The target is a DUF1311 domain-containing protein from Thiothrix, and the sequence shown may be one domain of it. Its site is mostly helical, with a short stretch of loop, and mixes nonpolar patches with acidic and basic side chains.

Target sequence: MKKYFLLATSIFAFSGYAIAGTGLPCGEMAKSDSFQTDGEFSQCLTQTDQELNGSFQALKKKMKDRNVEADLKNMQLGWIKMRDAQCTVEAMTANLANGMENRAKTCKIRMTSERTAELDAIADM

Starting minibinder, 66 residues: NEELADLKAELREAEQADQPLEARRREAFLNGGPPDGPEDLELQIRILKLKYQIRQTEERLREAQQ

Modelled complex:
């Protein structure tokens, strides 16, 4: 009898969410490798993309008169190249094709969520 | 080996098809769109699958040379 009842009880029910597959932020699902369905992957890929774009547009607006338009562009272009390359590397650590796809998607969701936090922190400076 | 050469040709084709999609992802991202559309993800996954198949074929060929 593994000690599984402890993990399931304390984190998610306390947040007022009782439905499985809901209530967890996508970045936390990616860090804990908690995705179980293609629908969860698709929802979180879309959601983290939307959140990142929102945070980047807010940062662009805040920095509009600071003469950094080229730096903001270069920052984004460099980051997305690095993310896609790193997620390919992480995917190729898998020994099975299904594991490979899941690692690529998990990596994208994780890195995109982490990047959003970085952009928000810059905007709060 | 013919199987390996065919897989590598398919990978080159898929990577060539990704080039304009990569440019579109960057343009969309700079303009406030999402960097990952469904079509982009499908092609990226196909590229990963081809890389996996090439690895498996190379391993099989190396084992046959023992």
């Amino acid at each position: 009898m593994k000690k599984y009842f402890l993990l399931a009880t304390s984190i998610f029910a306390f947040s007022g969410y009782a439905i499985a597959g809901t209530g967890l932020p996508c970045g936390e699902m990616a860090k804990s490798d908690s995705f179980q369905t293609d629908g969860e992957f698709s929802q979180c890929l879309t959601q983290t993309d939307q959140e990142l774009n929102g945070s980047f547009q807010a940062l662009k607006k805040k920095m509009k008169d600071r003469n950094v338009e080229a730096d903001l562009k270069n920052m984004q272009l460099g980051w997305i190249k690095m993310r896609d390359a790193q997620c390919t590397v992480e995917a190729m650590t898998a020994n099975l094709a299904n594991g490979m796809e899941n690692r690529a998607k998990t990596c994208k969701i994780r890195m995109t969520s982490e990047r959003t936090a970085e952009l928000d922190a810059i905007a709060d400076m | 080996n013919e199987e390996l050469a065919d897989l590598k040709a398919e990978l080159r084709e898929a990577e060539q098809a990704d080039q304009p999609l990569e440019a579109r992802r960057r343009e969309a991202f700079l303009n406030g769109g999402p960097p990952d559309g469904p079509e982009d993800l499908e092609l990226q996954i196909r590229i990963l699958k081809l890389k996996y198949q090439i690895r498996q074929t190379e391993e099989r060929l190396r084992e046959a040379q023992q």

Every verdict on binding here comes from a prediction, and the structures too are computed rather than measured. The binder meets the site with two helices and the loop between them. Each design is made from, and compared with, the best one so far, called the baseline.

## Design 1: positions 36 and 49

Do D to N at position 36 and K to E at position 49 tend to improve or spoil predicted binding? They spoil it badly. In the baseline, loop residue D36 forms salt bridges with target R83 and K108, and K49, on the second helix, pairs with target E101. The variant cannot be placed reliably, but neutralizing one charge and reversing the other probably undoes these pairings.

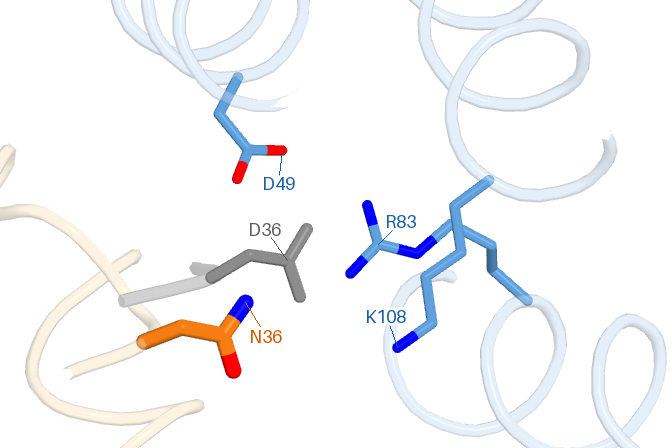
D to N at binder position 36 beside target D49, R83 and K108, with the old side chain gray, the new one orange and target residues blue. Here and below, any dashes link polar atoms that lie close in one sampled model; the description keeps to bonds found in a majority of the models.

## Design 2: positions 33 and 49

Would a variant with G to E at position 33 and K to I at position 49 bind less well than the baseline? Yes, it is predicted to bind less well. The binder's G33 makes a backbone hydrogen bond to target N53, while its K49 lies against target M100 and E101. No trustworthy arrangement emerges afterward. Isoleucine cannot keep the salt bridge, and replacing glycine may strain the loop, so either edit could be responsible.

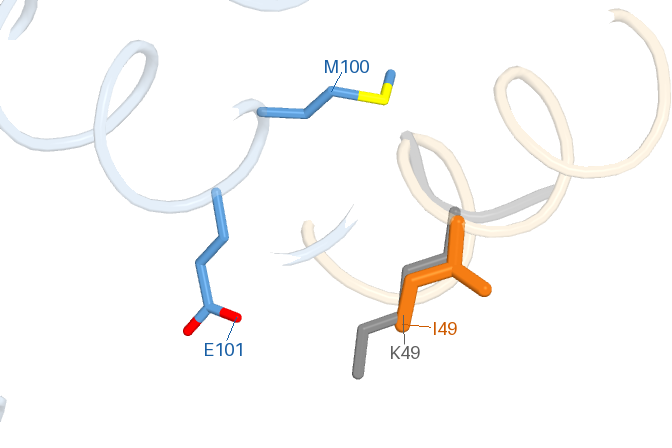
K to I at binder position 49, with target M100 and E101.

## Design 3: positions 22 and 51

With E to D at position 22 and K to E at position 51, does the binder lose or gain affinity? It loses a great deal of predicted affinity. On the first helix, E22 only grazes target K81, and on the second, K51 rests on target M92. These modest contacts do not explain so large a loss, and the new ones are uncertain.

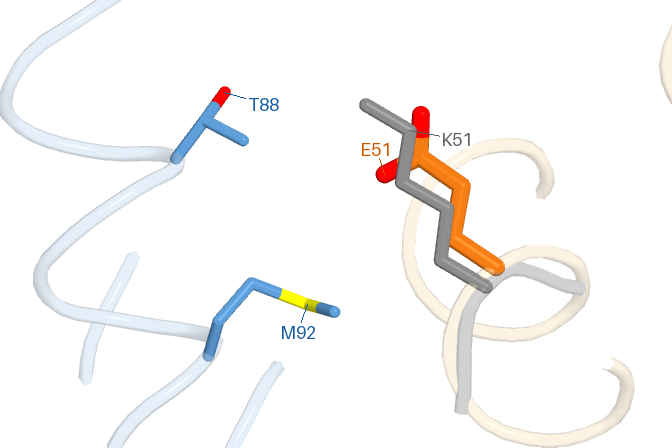
K to E at binder position 51, with target T88 and M92.

## Design 4: position 36

Does binding survive D to N at position 36 intact? No, it weakens in the prediction, and the binder has no dependable placement. Asparagine is about the size of aspartate but lacks the charge that pairs with target R83 and K108, and apparently offers nothing in exchange. The loss is smaller than in design 1, suggesting that the edit at position 49 adds harm there.

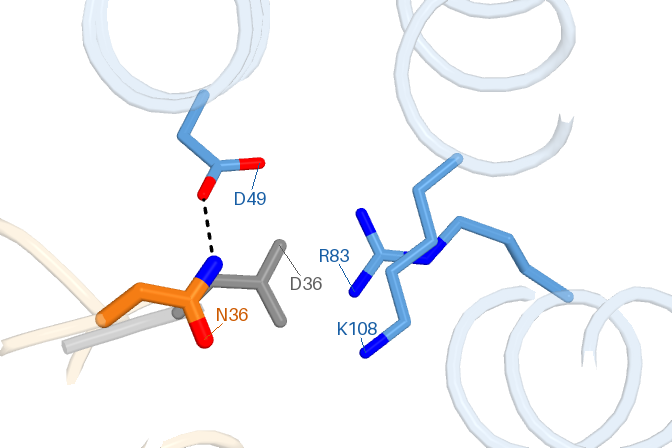
D to N at binder position 36, with target D49, R83 and K108.

## Design 5: positions 26 and 45

Do R to M at position 26 and I to V at position 45 represent an improvement? No, a regression in predicted binding. The binder's R26 leans on target L77, close to the like charge of target K81, and its I45 meets target E101. The shorter valine may reach that surface poorly, but the new complex is too uncertain to blame either edit.

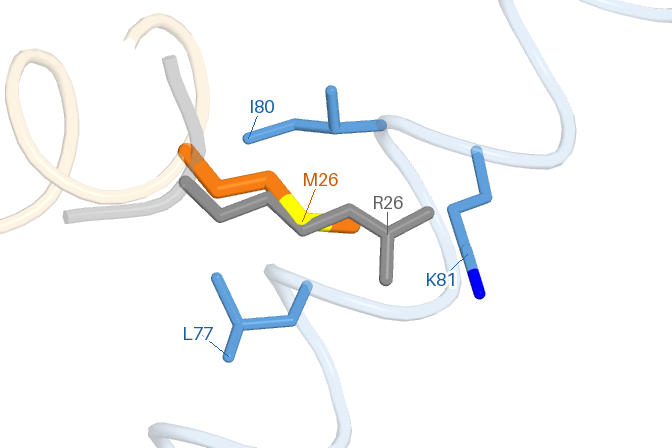
R to M at binder position 26, with target L77, I80 and K81.

## Design 6: position 29

Does F to R at position 29 raise, lower or preserve binding? It is expected to lower it. F29, on the binder's first helix, nestles among target L52, Q76, W79 and I80. Where the arginine would sit is unresolved, but a charged group is probably a poor substitute for a ring in this largely nonpolar patch. The starting design remains the baseline.

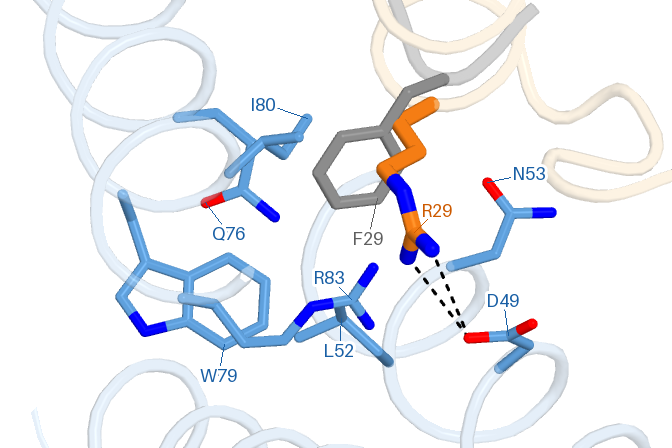
F to R at binder position 29, with target residues including L52, Q76, W79 and I80.

## Design 7: positions 41 and 44

Do L to W at position 41 and Q to E at position 44 tend to improve or spoil binding? They improve it in the prediction. Both sit on the second helix. Where leucine only brushes target L45 and K108, tryptophan lies against target K105 and K108. At position 44, a hydrogen bond to target K108 becomes a salt bridge. Lysines offer both hydrocarbon stems and charged tips, so either edit could help. Both enter the baseline.

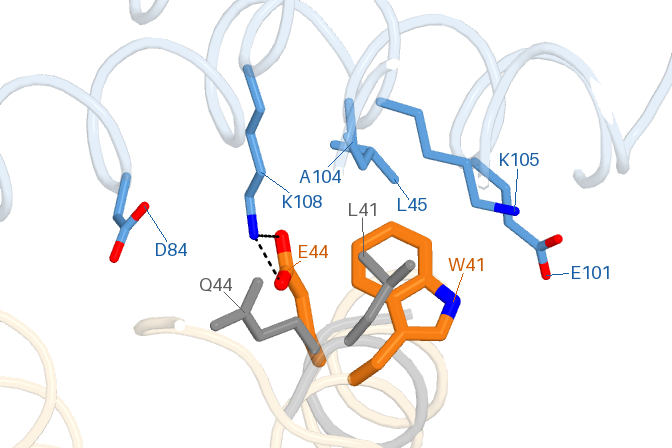
L to W at binder position 41 and Q to E at position 44, with target residues including K105 and K108.

## Design 8: positions 26 and 48

Would R to L at position 26 and L to I at position 48 make the design bind less well? Yes, far less well, by prediction. Beforehand, the binder's R26 touches target L77 and its L48, on the second helix, touches target A91. Afterward no reliable fit is found. Isoleucine branches nearer the backbone and may sit awkwardly, though the two effects cannot be separated.

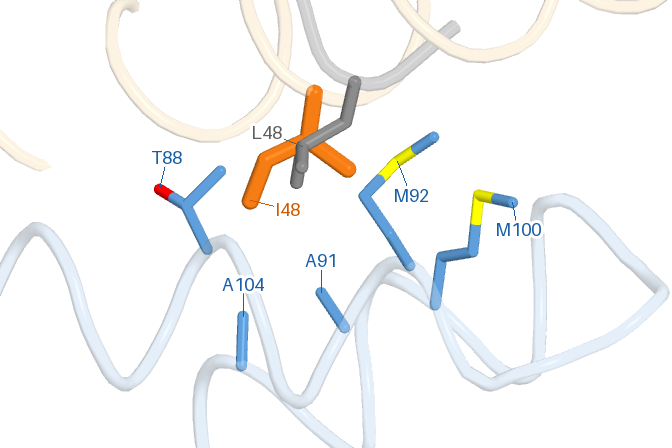
L to I at binder position 48, with target T88, A91, M92, M100 and A104.

## Design 9: positions 41 and 49

Is affinity lost or gained with W to K at position 41 and K to Y at position 49? Predicted affinity is lost. Unlike tryptophan, which covers target K105 and K108, lysine finds no lasting contact, perhaps because like charges repel. Position 49, disengaged in this baseline, now reaches target A97, but the binder's D36 loses its salt bridge to target K108.

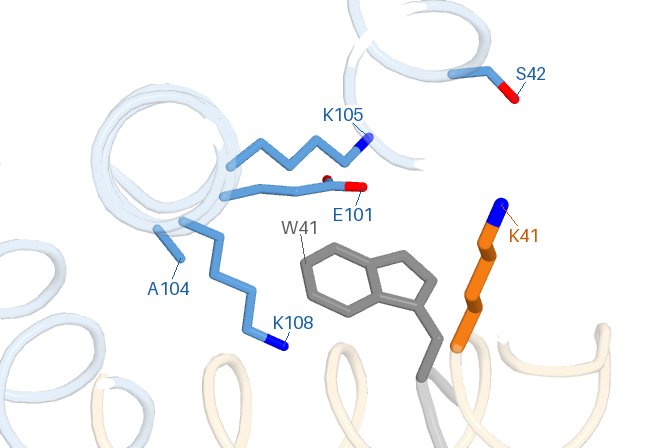
W to K at binder position 41, with target residues including A104, K105 and K108.

## Design 10: positions 22 and 45

Does binding survive E to K at position 22 and I to L at position 45 intact? Yes, and it is predicted to improve. The new lysine just reaches target D84, and leucine keeps isoleucine's contact with target E101. The binder's R26 shifts from target L77 to I80 and gains a salt bridge with target D84. A more positive first helix may suit that aspartate, though neither edit is tested alone. Both are kept.

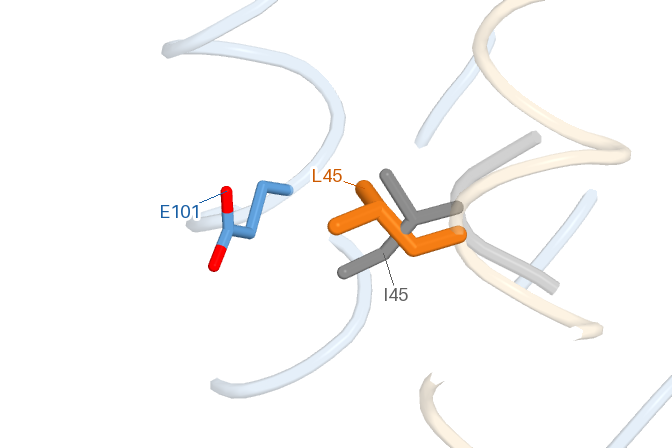
I to L at binder position 45, with target E101.

## Design 11: positions 29 and 36

Are F to L at position 29 and D to E at position 36 an improvement? No, modelled binding regresses. Leucine retains the ring's contacts with target L52, Q76 and I80 and adds a backbone hydrogen bond to target Q57, but no longer covers target N53 and F56. Glutamate keeps both salt bridges but stops nestling against target D49. Looser packing at either position may be the cost.

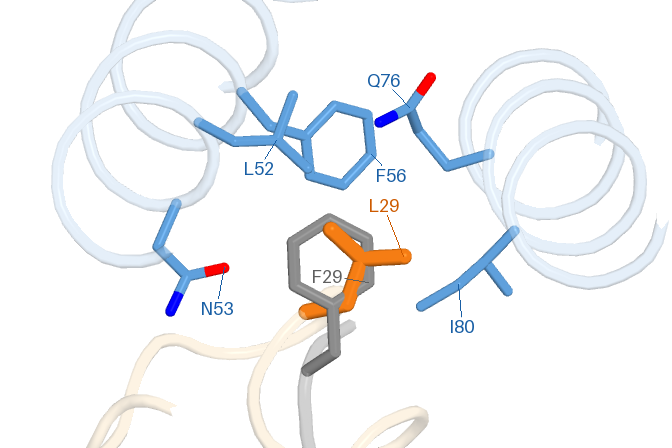
F to L at binder position 29, with target L52, N53, F56, Q76 and I80.

## Design 12: position 35

Does P to Y at position 35 raise, lower or preserve binding? It raises predicted binding. In the baseline, this loop proline touches only target D49. Tyrosine makes a backbone hydrogen bond to that residue, lies against target I80 and D84, and hydrogen-bonds to the latter. A large ring with a polar tip plausibly suits this mixed surface. The edit joins the baseline.

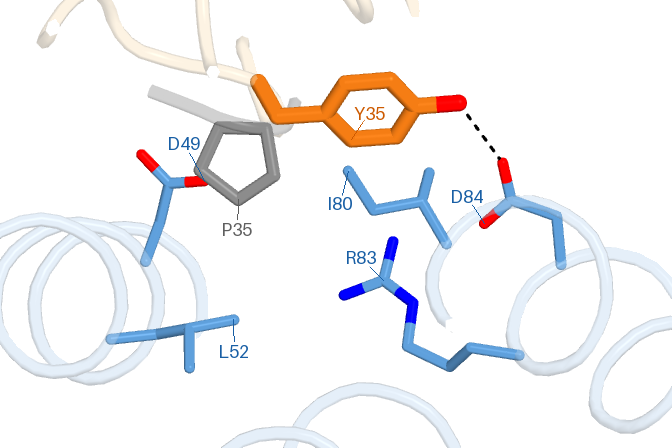
P to Y at binder position 35, with target residues including D49, I80 and D84.

## Design 13: positions 26 and 29

Would a variant with R to Y at position 26 and F to K at position 29 bind less well? Yes, much less well in the prediction. Tyrosine keeps arginine's contacts with target L77, I80 and K81. Lysine gains a salt bridge to target D49 but gives up the ring's contacts with target L52 and N53. Together with design 6, this points to the missing ring as the likelier cause.

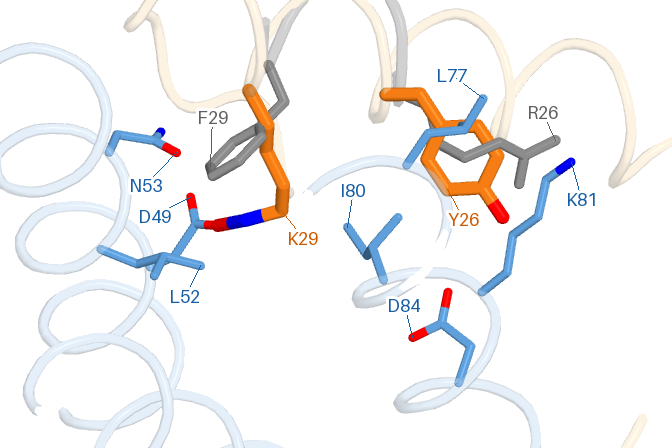
F to K at binder position 29 and R to Y at position 26, with target residues including D49, L52, L77 and I80.

## Design 14: positions 26 and 52

Does the binder lose or gain affinity with R to D at position 26 and Y to F at position 52? It gains predicted affinity. Aspartate touches only target L77, but the edit removes a positive charge beside target K81. On the second helix, phenylalanine keeps tyrosine's contacts with target L96, A97 and M100 and adds target M92 and N95. Less repulsion, a snugger nonpolar fit or both may account for the gain. Both edits carry forward.

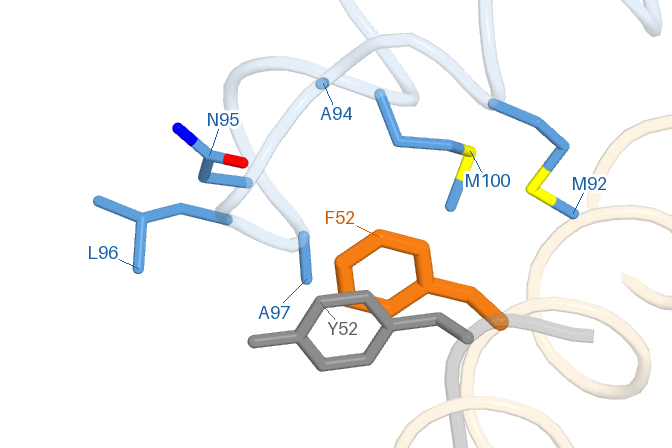
Y to F at binder position 52, with target M92, A94, N95, L96, A97 and M100.

## Design 15: position 36

Does binding come through D to E at position 36 intact? No, it is predicted to weaken. The salt bridges to target R83 and K108 persist, but close contact with target L45 and D49 goes, and the longer acid approaches the like charge of target D84. The binder's W41 also loses several contacts. Charge alone seems insufficient at position 36.

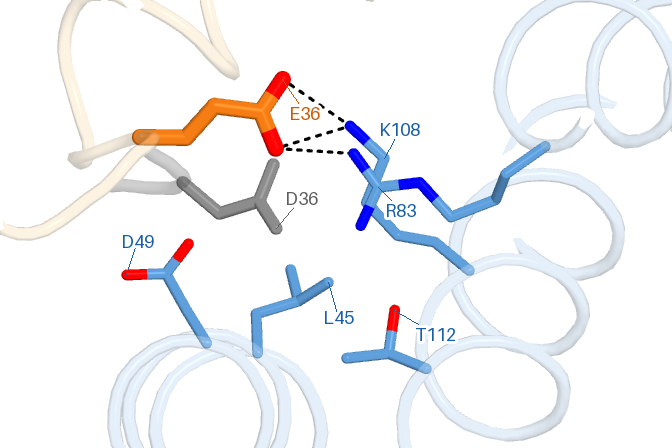
D to E at binder position 36, with target L45, D49, R83, K108 and T112.

## Design 16: positions 33 and 36

Do G to N at position 33 and D to Y at position 36 represent an improvement? Yes, a predicted improvement. Position 33 loses its backbone hydrogen bond to target N53. Tyrosine forgoes aspartate's salt bridges but lies against target L45, D49 and K108, with a hydrogen bond to that lysine and a backbone one to target T46. Broader packing and relief from repulsion by target D49 may repay the loss, although this edit is not isolated. Both enter the baseline.

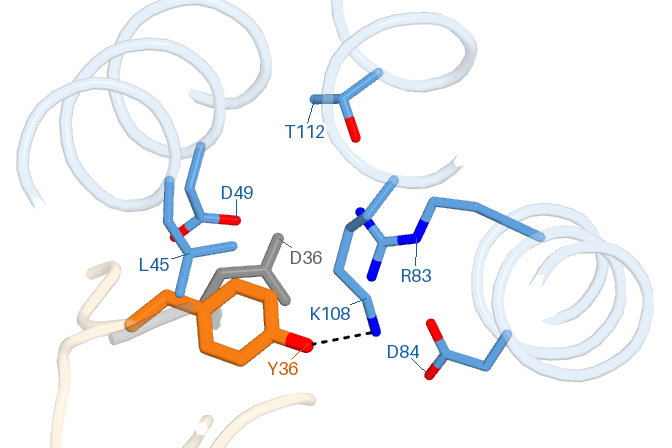
D to Y at binder position 36, with target residues including L45, D49, R83 and K108.

## Design 17: positions 36 and 53

Do Y to N at position 36 and Q to L at position 53 raise, lower or preserve binding? They lower computed binding sharply. Asparagine merely skims target T46, leaving behind tyrosine's contacts with target L45, D49 and K108. Position 53, on the second helix, has no consistent contact before or after, so the lost tyrosine is the likelier explanation.

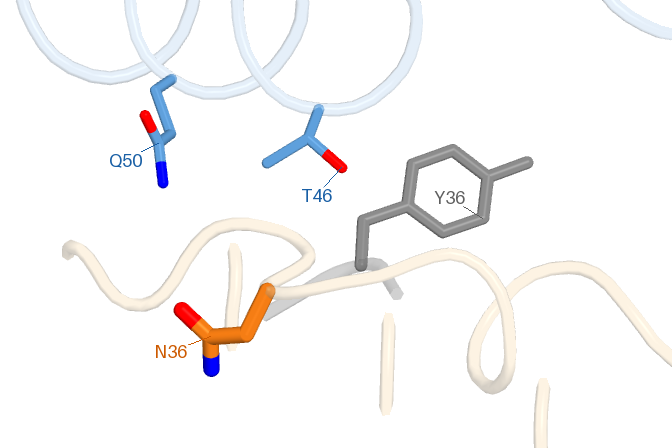
Y to N at binder position 36, with the old binder laid onto the new pose beside target T46 and Q50.

## Design 18: position 48

Does L to D at position 48 tend to improve or spoil binding? It spoils it in the prediction. Leucine sits against target T88, M92 and M100. Aspartate gains a hydrogen bond to target T88 but loses target M100. That bond probably cannot repay the cost of drawing a charge out of water into mostly nonpolar surroundings.

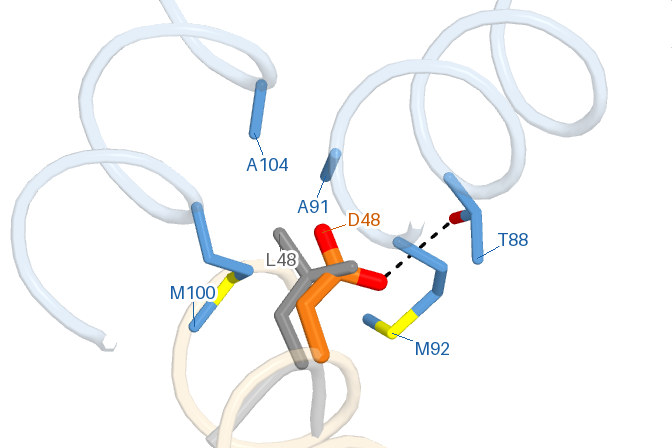
L to D at binder position 48, with target T88, A91, M92, M100 and A104.

## What this target wants

Design 16 is the best overall and is predicted to bind far better than the start. It combines the edits of designs 7, 10, 12, 14 and 16.

Final sequence: NEELADLKAELREAEQADQPLKARRDEAFLNGNPYYGPEDWELELRILKLKFQIRQTEERLREAQQ

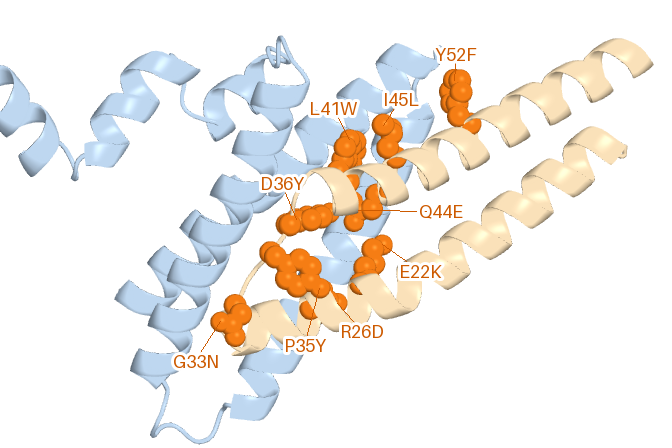
The whole final complex, with the target pale blue, the binder pale orange and side chains that differ from the start as orange spheres.

On the binder's first helix, the predictions favor phenylalanine at position 29, against target L52 and F56. They also favor lysine at 22, which pairs with target D84, and aspartate at 26, though each arrives alongside another edit.

In the loop, they favor tyrosines at 35 and 36. The first helps on its own, although its contacts do not persist in the final complex. The second combines packing with hydrogen bonds.

On the second helix, the favored residues, judged in paired edits, are tryptophan at 41 and glutamate at 44 near target K105 and K108, leucine at 45 against target E101, and phenylalanine at 52. That ring and the original leucine at 48 cover target M92 and M100.

The predictions argue against a positive charge at binder position 29, aspartate at 48, and asparagine or glutamate at 36. On this target, a new polar bond appears to be a poor trade for nonpolar packing that already fits.